The target was large ribosomal subunit protein bL21 from Bacillota.

Target sequence: MYAVIVTGGKQFKVSEGDELEVEKLDAQVGDKVEIQYILKVDGEGMSTQTGVVTAEVLEHGKGDKIVVFKYKAKKNERRKNGHRQPFTRIRITSIA

Starting nanobody, numbered sequentially along the chain: EVQLVESGGGLVQAGGSLRLSCVASGITLGDGLLAWYRQPPGNERDWVATIYRDMTFYADSVKGRFTVSRDNAKNTLYLQMNSLEPEDTATYYCWDGTYNIWGQGTLVTVSS

The predicted pose of the binder on its target:
């Protein structure tokens, strides 16, 4: 069984127990959040009835960046091209 | 008036291939939620495949044999059916999930 959710303008295929990083949510670590699904697929087939994916907020953070080494890569400079995007890591606890 | 019109059905031998088309008018299919269903003779309508944005989803019975796609320039949803089996015999319907609109169906018959 899986569902498709949209959060932060991106779509995700999720199942119970999955962990994923999504666009930062306005929630505290340990909170449970409900995200309406676009569709759910189970043994009965596909459903688009109103329903939710419940997830637990595990952490907030910023994404890792790819460090591009230049000739003087070890010098202590600010890294403009390494902007980190805020994220929230969640665990899917149920699909209703 | 909004319509979905399926075509491409017919008689095919087991192991063969068919491509179904569903042309929409009065609406733009775009990146919306679209699906194929089928109704075998004497049975209920069953889900076959879904496309939503760049994602595709399939019933277990057709996975690896069928491919759903769309051509936005032609406002058309496709179902490519390969390695057809007699159990695939059904009337196939396209469905637009945004407006809950069904086509009239196209009959596919797979002979052994």
């Amino acid at each position: 069984m899986y569902a498709v959710i949209v959060t932060g303008g991106k779509q995700f295929k999720v199942s119970e127990g999955d962990e994923l990083e999504v666009e930062k949510l306005d929630a505290q670590v340990g909170d449970k959040v409900e995200i309406q699904y676009i569709l759910k697929v189970d043994g009965e087939g596909m459903s688009t009835q109103t329903g939710v994916v419940t997830a637990e907020v595990l952490e907030h953070g910023k994404g890792d960046k790819i460090v591009v080494f230049k000739y003087k890569a070890k010098k202590n400079e600010r890294r403009k091209n390494g902007h980190r995007q805020p994220f929230t890591r969640i665990r899917i606890t149920s699909i209703a | 008036e909004v319509q979905l019109v399926e075509s491409g059905g017919g008689l095919v031998q087991a192991g063969g291939s068919l491509r179904l088309s569903c042309v929409a008018s009065g609406i733009t299919l775009g990146d919306g939620l679209l699906a194929w269903y089928r109704q075998p003779p004497g049975n209920e309508r069953d889900w076959v495949a879904t496309i939503y944005r760049d994602m595709t989803f399939y019933a277990d019975s057709v996975k690896g044999r069928f491919t759903v796609s769309r051509d936005n320039a032609k406002n058309t949803l496709y179902l490519q059916m390969n390695s057809l089996e007699p159990e695939d015999t059904a009337t196939y319907y396209c469905w637009d999930g945004t407006y809950n609109i069904w086509g009239q169906g196209t009959l596919v018959t797979v002979s052994s």

All structures and changes in binding described here were predicted by a computational model, and none was observed in an experiment.

The first candidate carried G97->K in the binder's CDR3, and computed binding went up. The glycine had made no lasting contact with the target, whereas the lysine lay against T48 in a target loop. Binder L33 also gained a contact with target L39. Lysine has a long hydrocarbon stem beneath its charge, and the benefit probably came from that stem covering surface that glycine could not reach. This candidate became the running best, and K97 was carried forward.

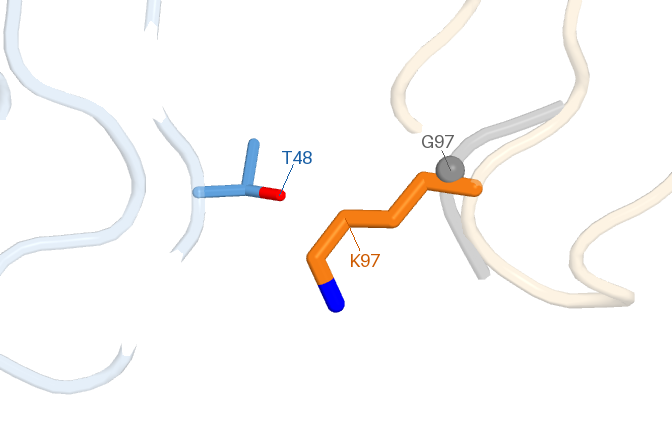
Binder mutation G97->K beside target T48, with the old side chain in gray, the new one in orange and the target residue in blue. Each close-up shows one of several predicted models, with close polar atoms joined by dashes; only those that persist from model to model count as bonds in the text.

With F57->N in CDR2, computed binding went down sharply. The phenylalanine had rested on target Y2, V4 and L39, a largely hydrophobic group of strand residues, and the asparagine variant could not be placed reliably on the target. A short polar amide was presumably a poor cover for that patch. The running best kept F57.

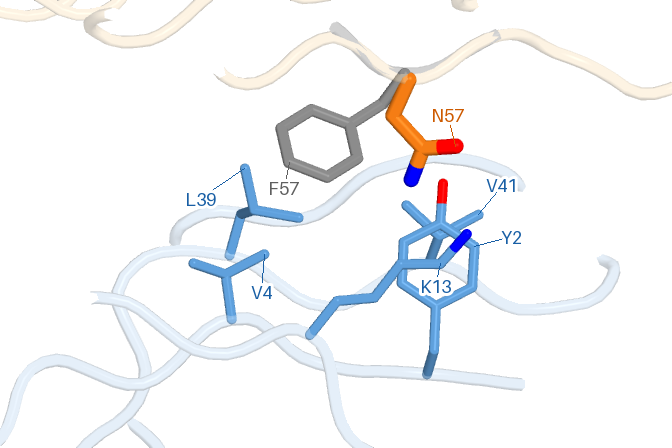
F57->N laid onto the earlier design's pose, with target Y2, V4, K13, L39 and V41.

A35->D, in CDR1, sent computed binding far below that of the running best. The alanine had only grazed target M46, and with aspartate there was no dependable model of the complex. So light a contact can still belong to a tight space, and I suspect there was little room for a larger group, least of all a carboxylate that needs water or a polar partner.

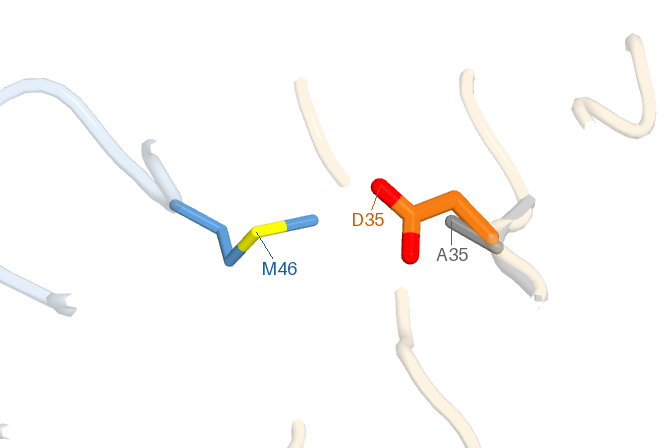
A35->D superimposed on the earlier design's pose, next to target M46.

The next candidate had L33->K, also in CDR1, and its computed binding fell steeply. In the running best, the leucine sat against target L39 and T48. The lysine variant gave no trustworthy pose, so its contacts could not be read. The likely trouble was the exchange of a compact, branched hydrocarbon for a long, charged chain beside a target leucine.

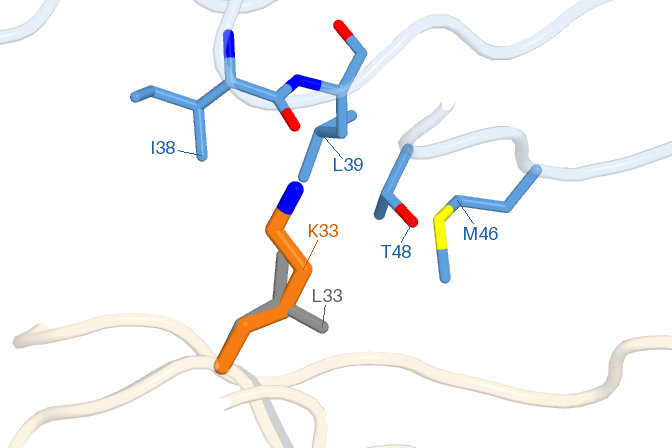
L33->K overlaid on the earlier design's pose, with target I38, L39, M46 and T48.

Y58->M in CDR2 left computed binding about where it was. Tyrosine and methionine each just brushed target Y2. Since the ring and hydroxyl could go without a clear penalty, this side chain seemed to contribute little to the interface, even though it was next in sequence to binder F57. The mutation was not kept.

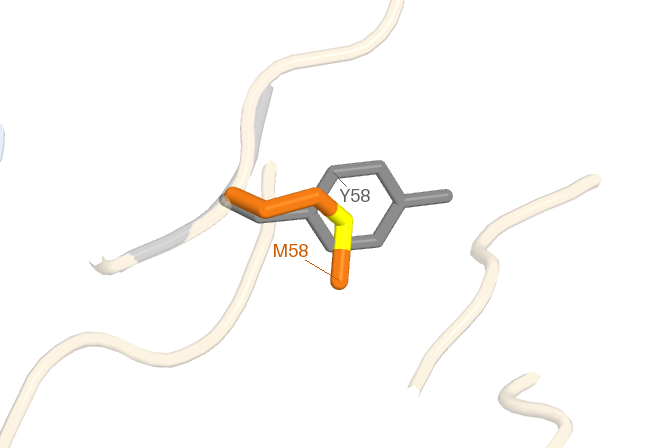
Y58->M, with no target residue close enough to be drawn.

Computed binding dropped a long way with L33->F in CDR1. The phenylalanine retained the leucine's contacts with target L39 and T48 and added target M46, but elsewhere binder R53 lost its hydrogen bond to target Q11. The bulkier ring may have shifted the binder enough to spoil that polar contact. Hydrophobic character alone was evidently insufficient here, and L33 stayed.

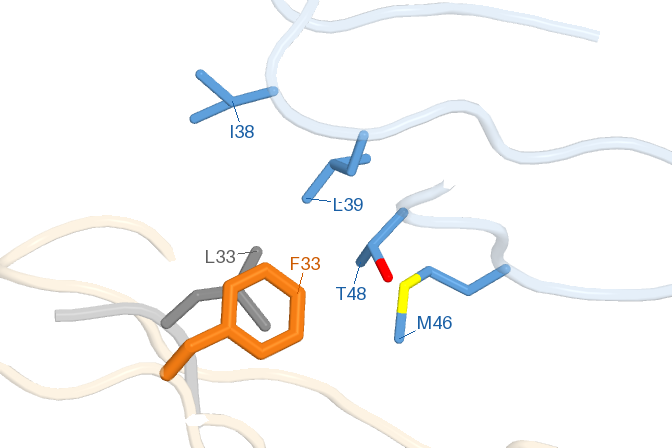
L33->F among target I38, L39, M46 and T48.

In CDR2, T50->L brought computed binding down by a wide margin. The threonine had lain against target M46, and the leucine reached both M46 and target L39. Meanwhile W47, in the binder's framework, lost its contact with target G45. My reading is that the larger side chain took up room that the target loop bearing G45 and M46 needed to settle against the tryptophan.

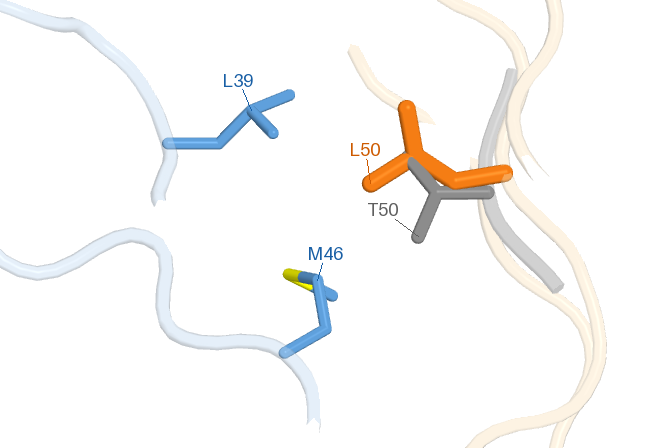
T50->L with target L39 and M46.

The candidate with Y52->N in CDR2 showed a large fall in computed binding. The tyrosine had leaned on I38 in a target strand, and no convincing arrangement of the complex emerged with asparagine. An aromatic ring offers an isoleucine a broad nonpolar face, which a short amide probably could not replace.

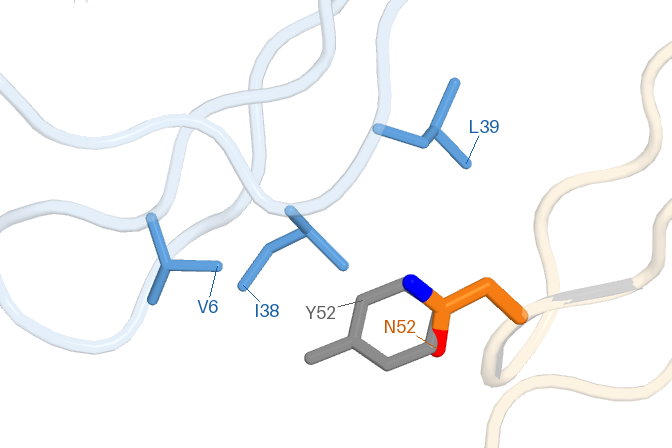
Y52->N placed on the earlier design's pose, with target V6, I38 and L39.

When CDR2 carried F57->L, computed binding went up. The leucine preserved the contacts with target Y2 and L39 and exchanged target V4 for target K13. Around it, binder M55 gained a contact with target F12, while binder L33 eased away from target L39. Binder K63 also came close to target K13, a pairing of like charges that would ordinarily be unfavorable.

Unlike asparagine, leucine kept the position hydrophobic, and its smaller size may have let CDR2 sit more comfortably on the target strands. With gains and losses mixed, the contacts did not single out a cause. This candidate became the running best, carrying both L57 and K97.

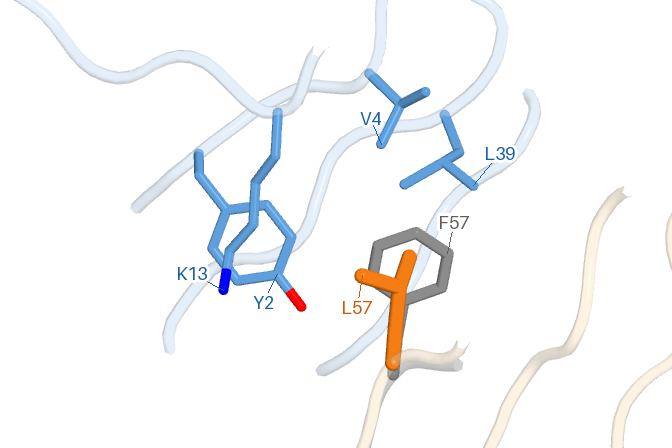
F57->L with target Y2, V4, K13 and L39.

On that background, Y52->Q in CDR2 lowered computed binding greatly. Where the tyrosine had met target I38, the glutamine variant yielded no reliable complex to inspect. Glutamine is a methylene longer than asparagine, yet the outcome was similar, which suggested that the position needed the ring's size and nonpolar surface more than a little extra reach.

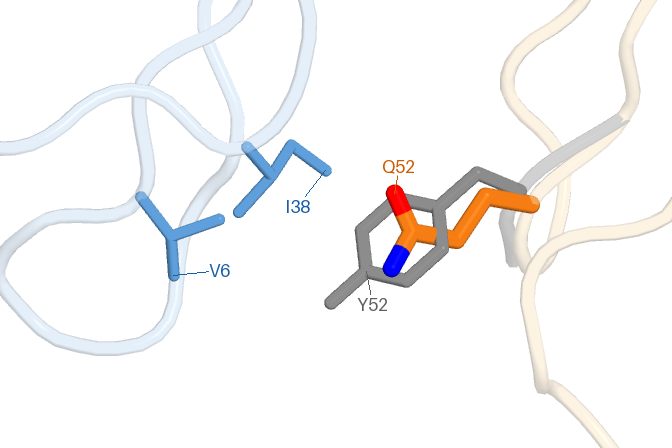
Y52->Q laid over the earlier design's pose, with target V6 and I38.

A35->L in CDR1 took computed binding down heavily. The alanine's glancing touch on target M46 became a full contact with leucine, but binder W47 came away from target G45, as it had with T50->L. Because leucine is uncharged, crowding now looked like an explanation that could cover both this mutation and the earlier aspartate.

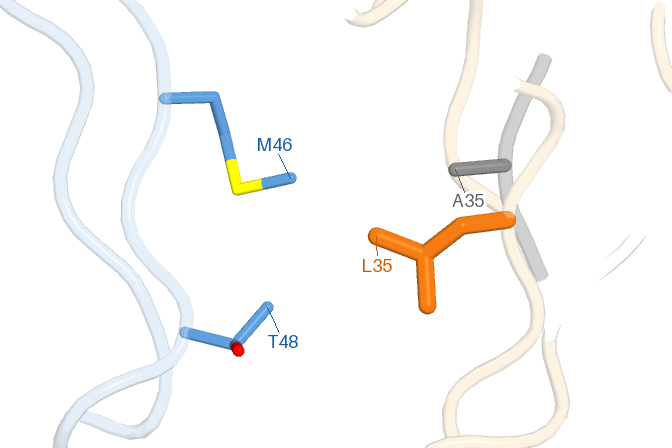
A35->L beside target M46 and T48.

For L33->Y in CDR1, computed binding was far lower than for the running best. By this stage the leucine only skimmed target L39, M46 and T48, yet replacing it with tyrosine left the binder without a well-defined placement. As with phenylalanine, an aromatic ring may have been the wrong shape for the space.

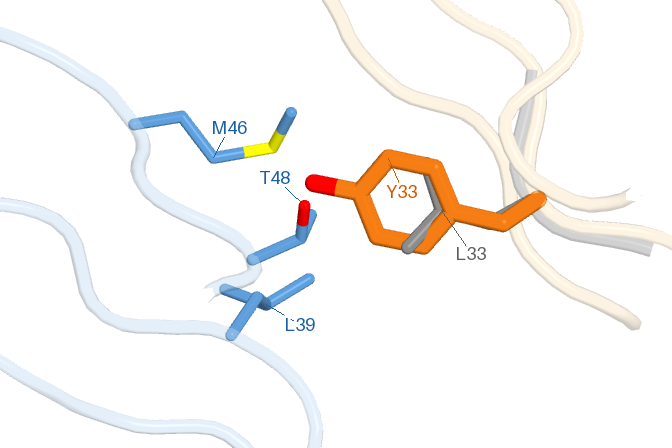
L33->Y superimposed on the earlier design's pose, with target L39, M46 and T48.

Next came L57->P in CDR2, and computed binding went down a great deal. The leucine had touched target Y2, K13 and L39; the proline kept only L39 of these and picked up target V41. The surrounding interface rearranged as well. Binder L33 regained target L39, binder W47 and A59 met target E44, and binder T50 lost target M46.

Binder K63 moved away from target K13, but relieving that like-charge approach did not rescue the candidate. Proline is short and restricts the backbone, so it probably both uncovered target Y2 and altered how CDR2 sat. The running best retained L57.

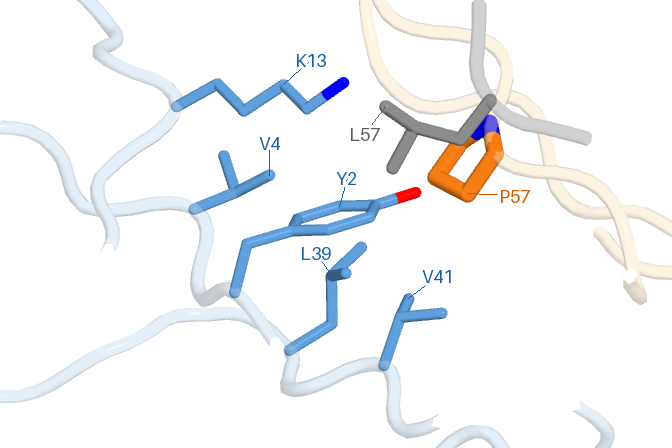
L57->P with target Y2, V4, K13, L39 and V41.

Computed binding was essentially unchanged by Y58->I in CDR2. Like the tyrosine, the isoleucine made only marginal contact with target Y2. Aromatic, flexible and branched side chains had now behaved alike here, as one would expect at the rim of an interface. Y58 remained in the running best.

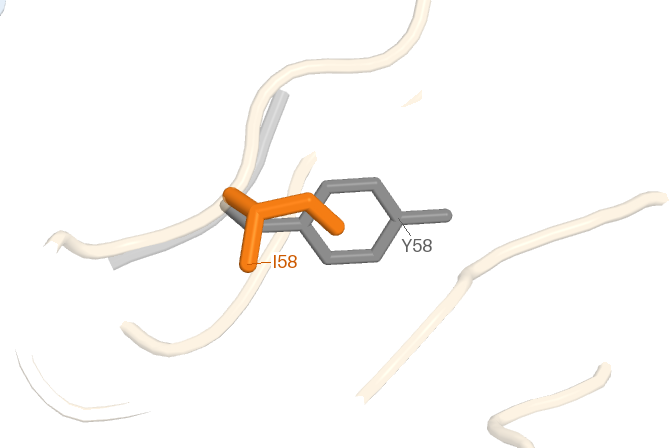
Y58->I, with no target residue near enough to be shown.

A35->M in CDR1 produced a steep drop in computed binding. The alanine had scarcely reached target M46, while the methionine pressed against both M46 and target T48. Binder Y52 gained a contact with target Q11, and binder R53 a hydrogen bond to the backbone of target G9. However, binder W47 lost target G45 and binder T50 lost target M46. Even a flexible side chain seemed to displace its neighbors from the target loop, consistent with a site that had room for little more than a methyl group.

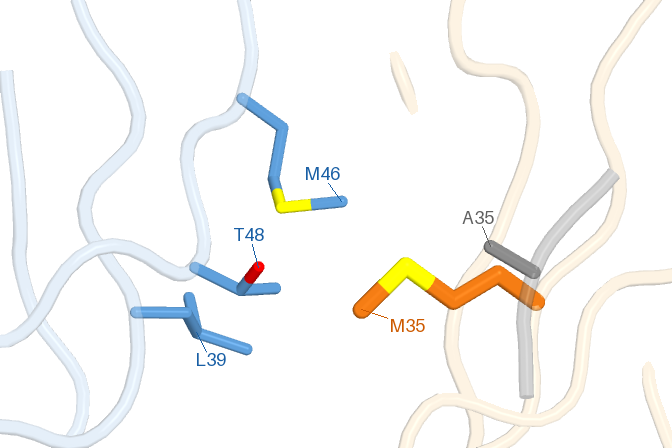
A35->M with target L39, M46 and T48.

With L33->P in CDR1, computed binding fell far below the running best. The leucine's light contacts with target L39, M46 and T48 gave way to proline sitting on target I38 and L39. Binder Y37 gained target M46, and binder Y52 gained target V4 and V6. Binder K63 moved away from target K13, but binder M55 also lost target F12, and binder K97 lost target T48.

Those F12 and T48 contacts had arrived with the retained mutations, and proline may have undone them by reshaping CDR1 and tilting the binder. Taken with lysine, phenylalanine and tyrosine, it suggested that leucine's particular shape helped to seat the interface.

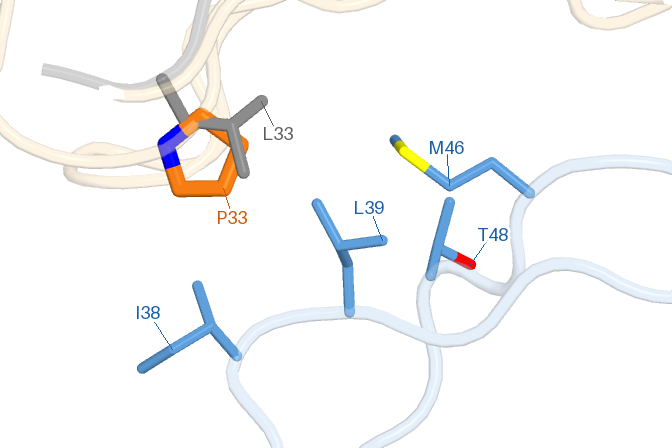
L33->P among target I38, L39, M46 and T48.

The charge reversal R53->E in CDR2 made computed binding go down, though less severely than the other losses so far. Glutamate still formed a hydrogen bond to target Q11, as arginine had. However, binder D54 lost its own hydrogen bond to Q11, and binder M55 lost target F12. Placing a carboxylate next to D54 may have unsettled this stretch of CDR2 through repulsion. R53 was retained.

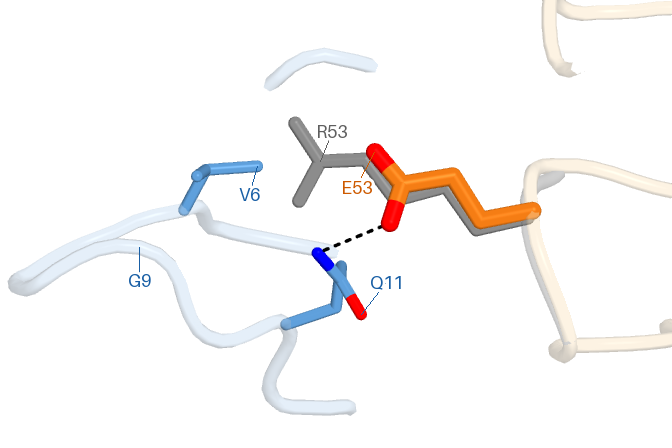
R53->E with target V6, G9 and Q11.

After L34->V in CDR1, computed binding held roughly steady. Neither leucine nor valine made a persistent contact with the target. The side chain probably pointed away from the interface, unlike its neighbors at binder positions 33 and 35, and could accommodate a conservative change. The mutation was not carried forward.

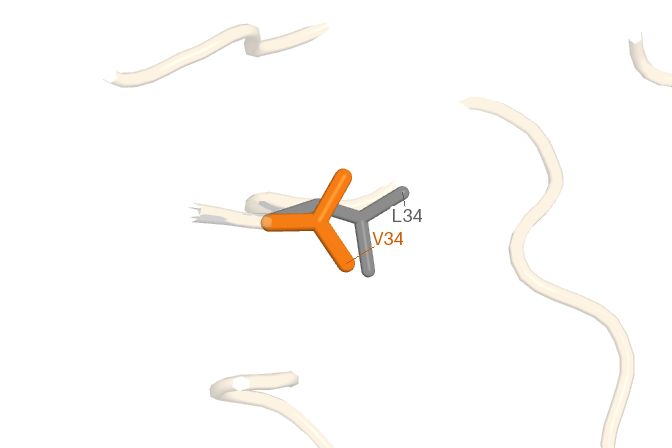
L34->V, with no target residue lying close enough to be drawn.

The best design overall was the starting nanobody with G97->K and F57->L. Its computed binding was far above that of the start, and its interface was predicted with confidence.

Final sequence: EVQLVESGGGLVQAGGSLRLSCVASGITLGDGLLAWYRQPPGNERDWVATIYRDMTLYADSVKGRFTVSRDNAKNTLYLQMNSLEPEDTATYYCWDKTYNIWGQGTLVTVSS

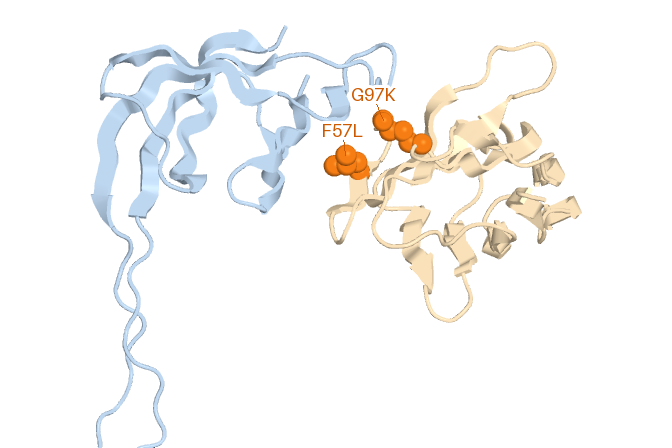
The whole final complex, with the target in pale blue, the binder in pale orange and the side chains changed by G97->K and F57->L as orange spheres.

Against this target, the predictions favored a closely fitted, mostly hydrophobic binder surface with a polar attachment at target Q11. Over the target strands, that meant leucine at binder position 57 against Y2, K13 and L39, tyrosine at 52 against I38, and methionine at 55 against V4, Q11 and F12. Binder R53 and D54 supplied the hydrogen bonds to Q11. Around target V41 and the loop residues G45 and M46, the favored arrangement was binder W47 with small neighbors, T50 and A35, and with leucine at 33. Target T48 was covered by binder W95 and K97, the lysine being preferred to glycine. Binder W47, D54, M55 and W95 were never mutated, so their roles rested on modelled contacts alone, while positions 34 and 58 tolerated the changes tried.

The predictions disfavored polar amides at binder positions 52 and 57, proline at 33 or 57, lysine or an aromatic ring at 33, glutamate at 53, and added bulk at 35 or 50. Larger side chains at 33, 35 and 50 often reached more of the target while a contact elsewhere was lost, most often that of binder W47 with target G45. Computed binding was best served by keeping that closely fitted region as it was and adding a side chain where there appeared to be room, beside target T48.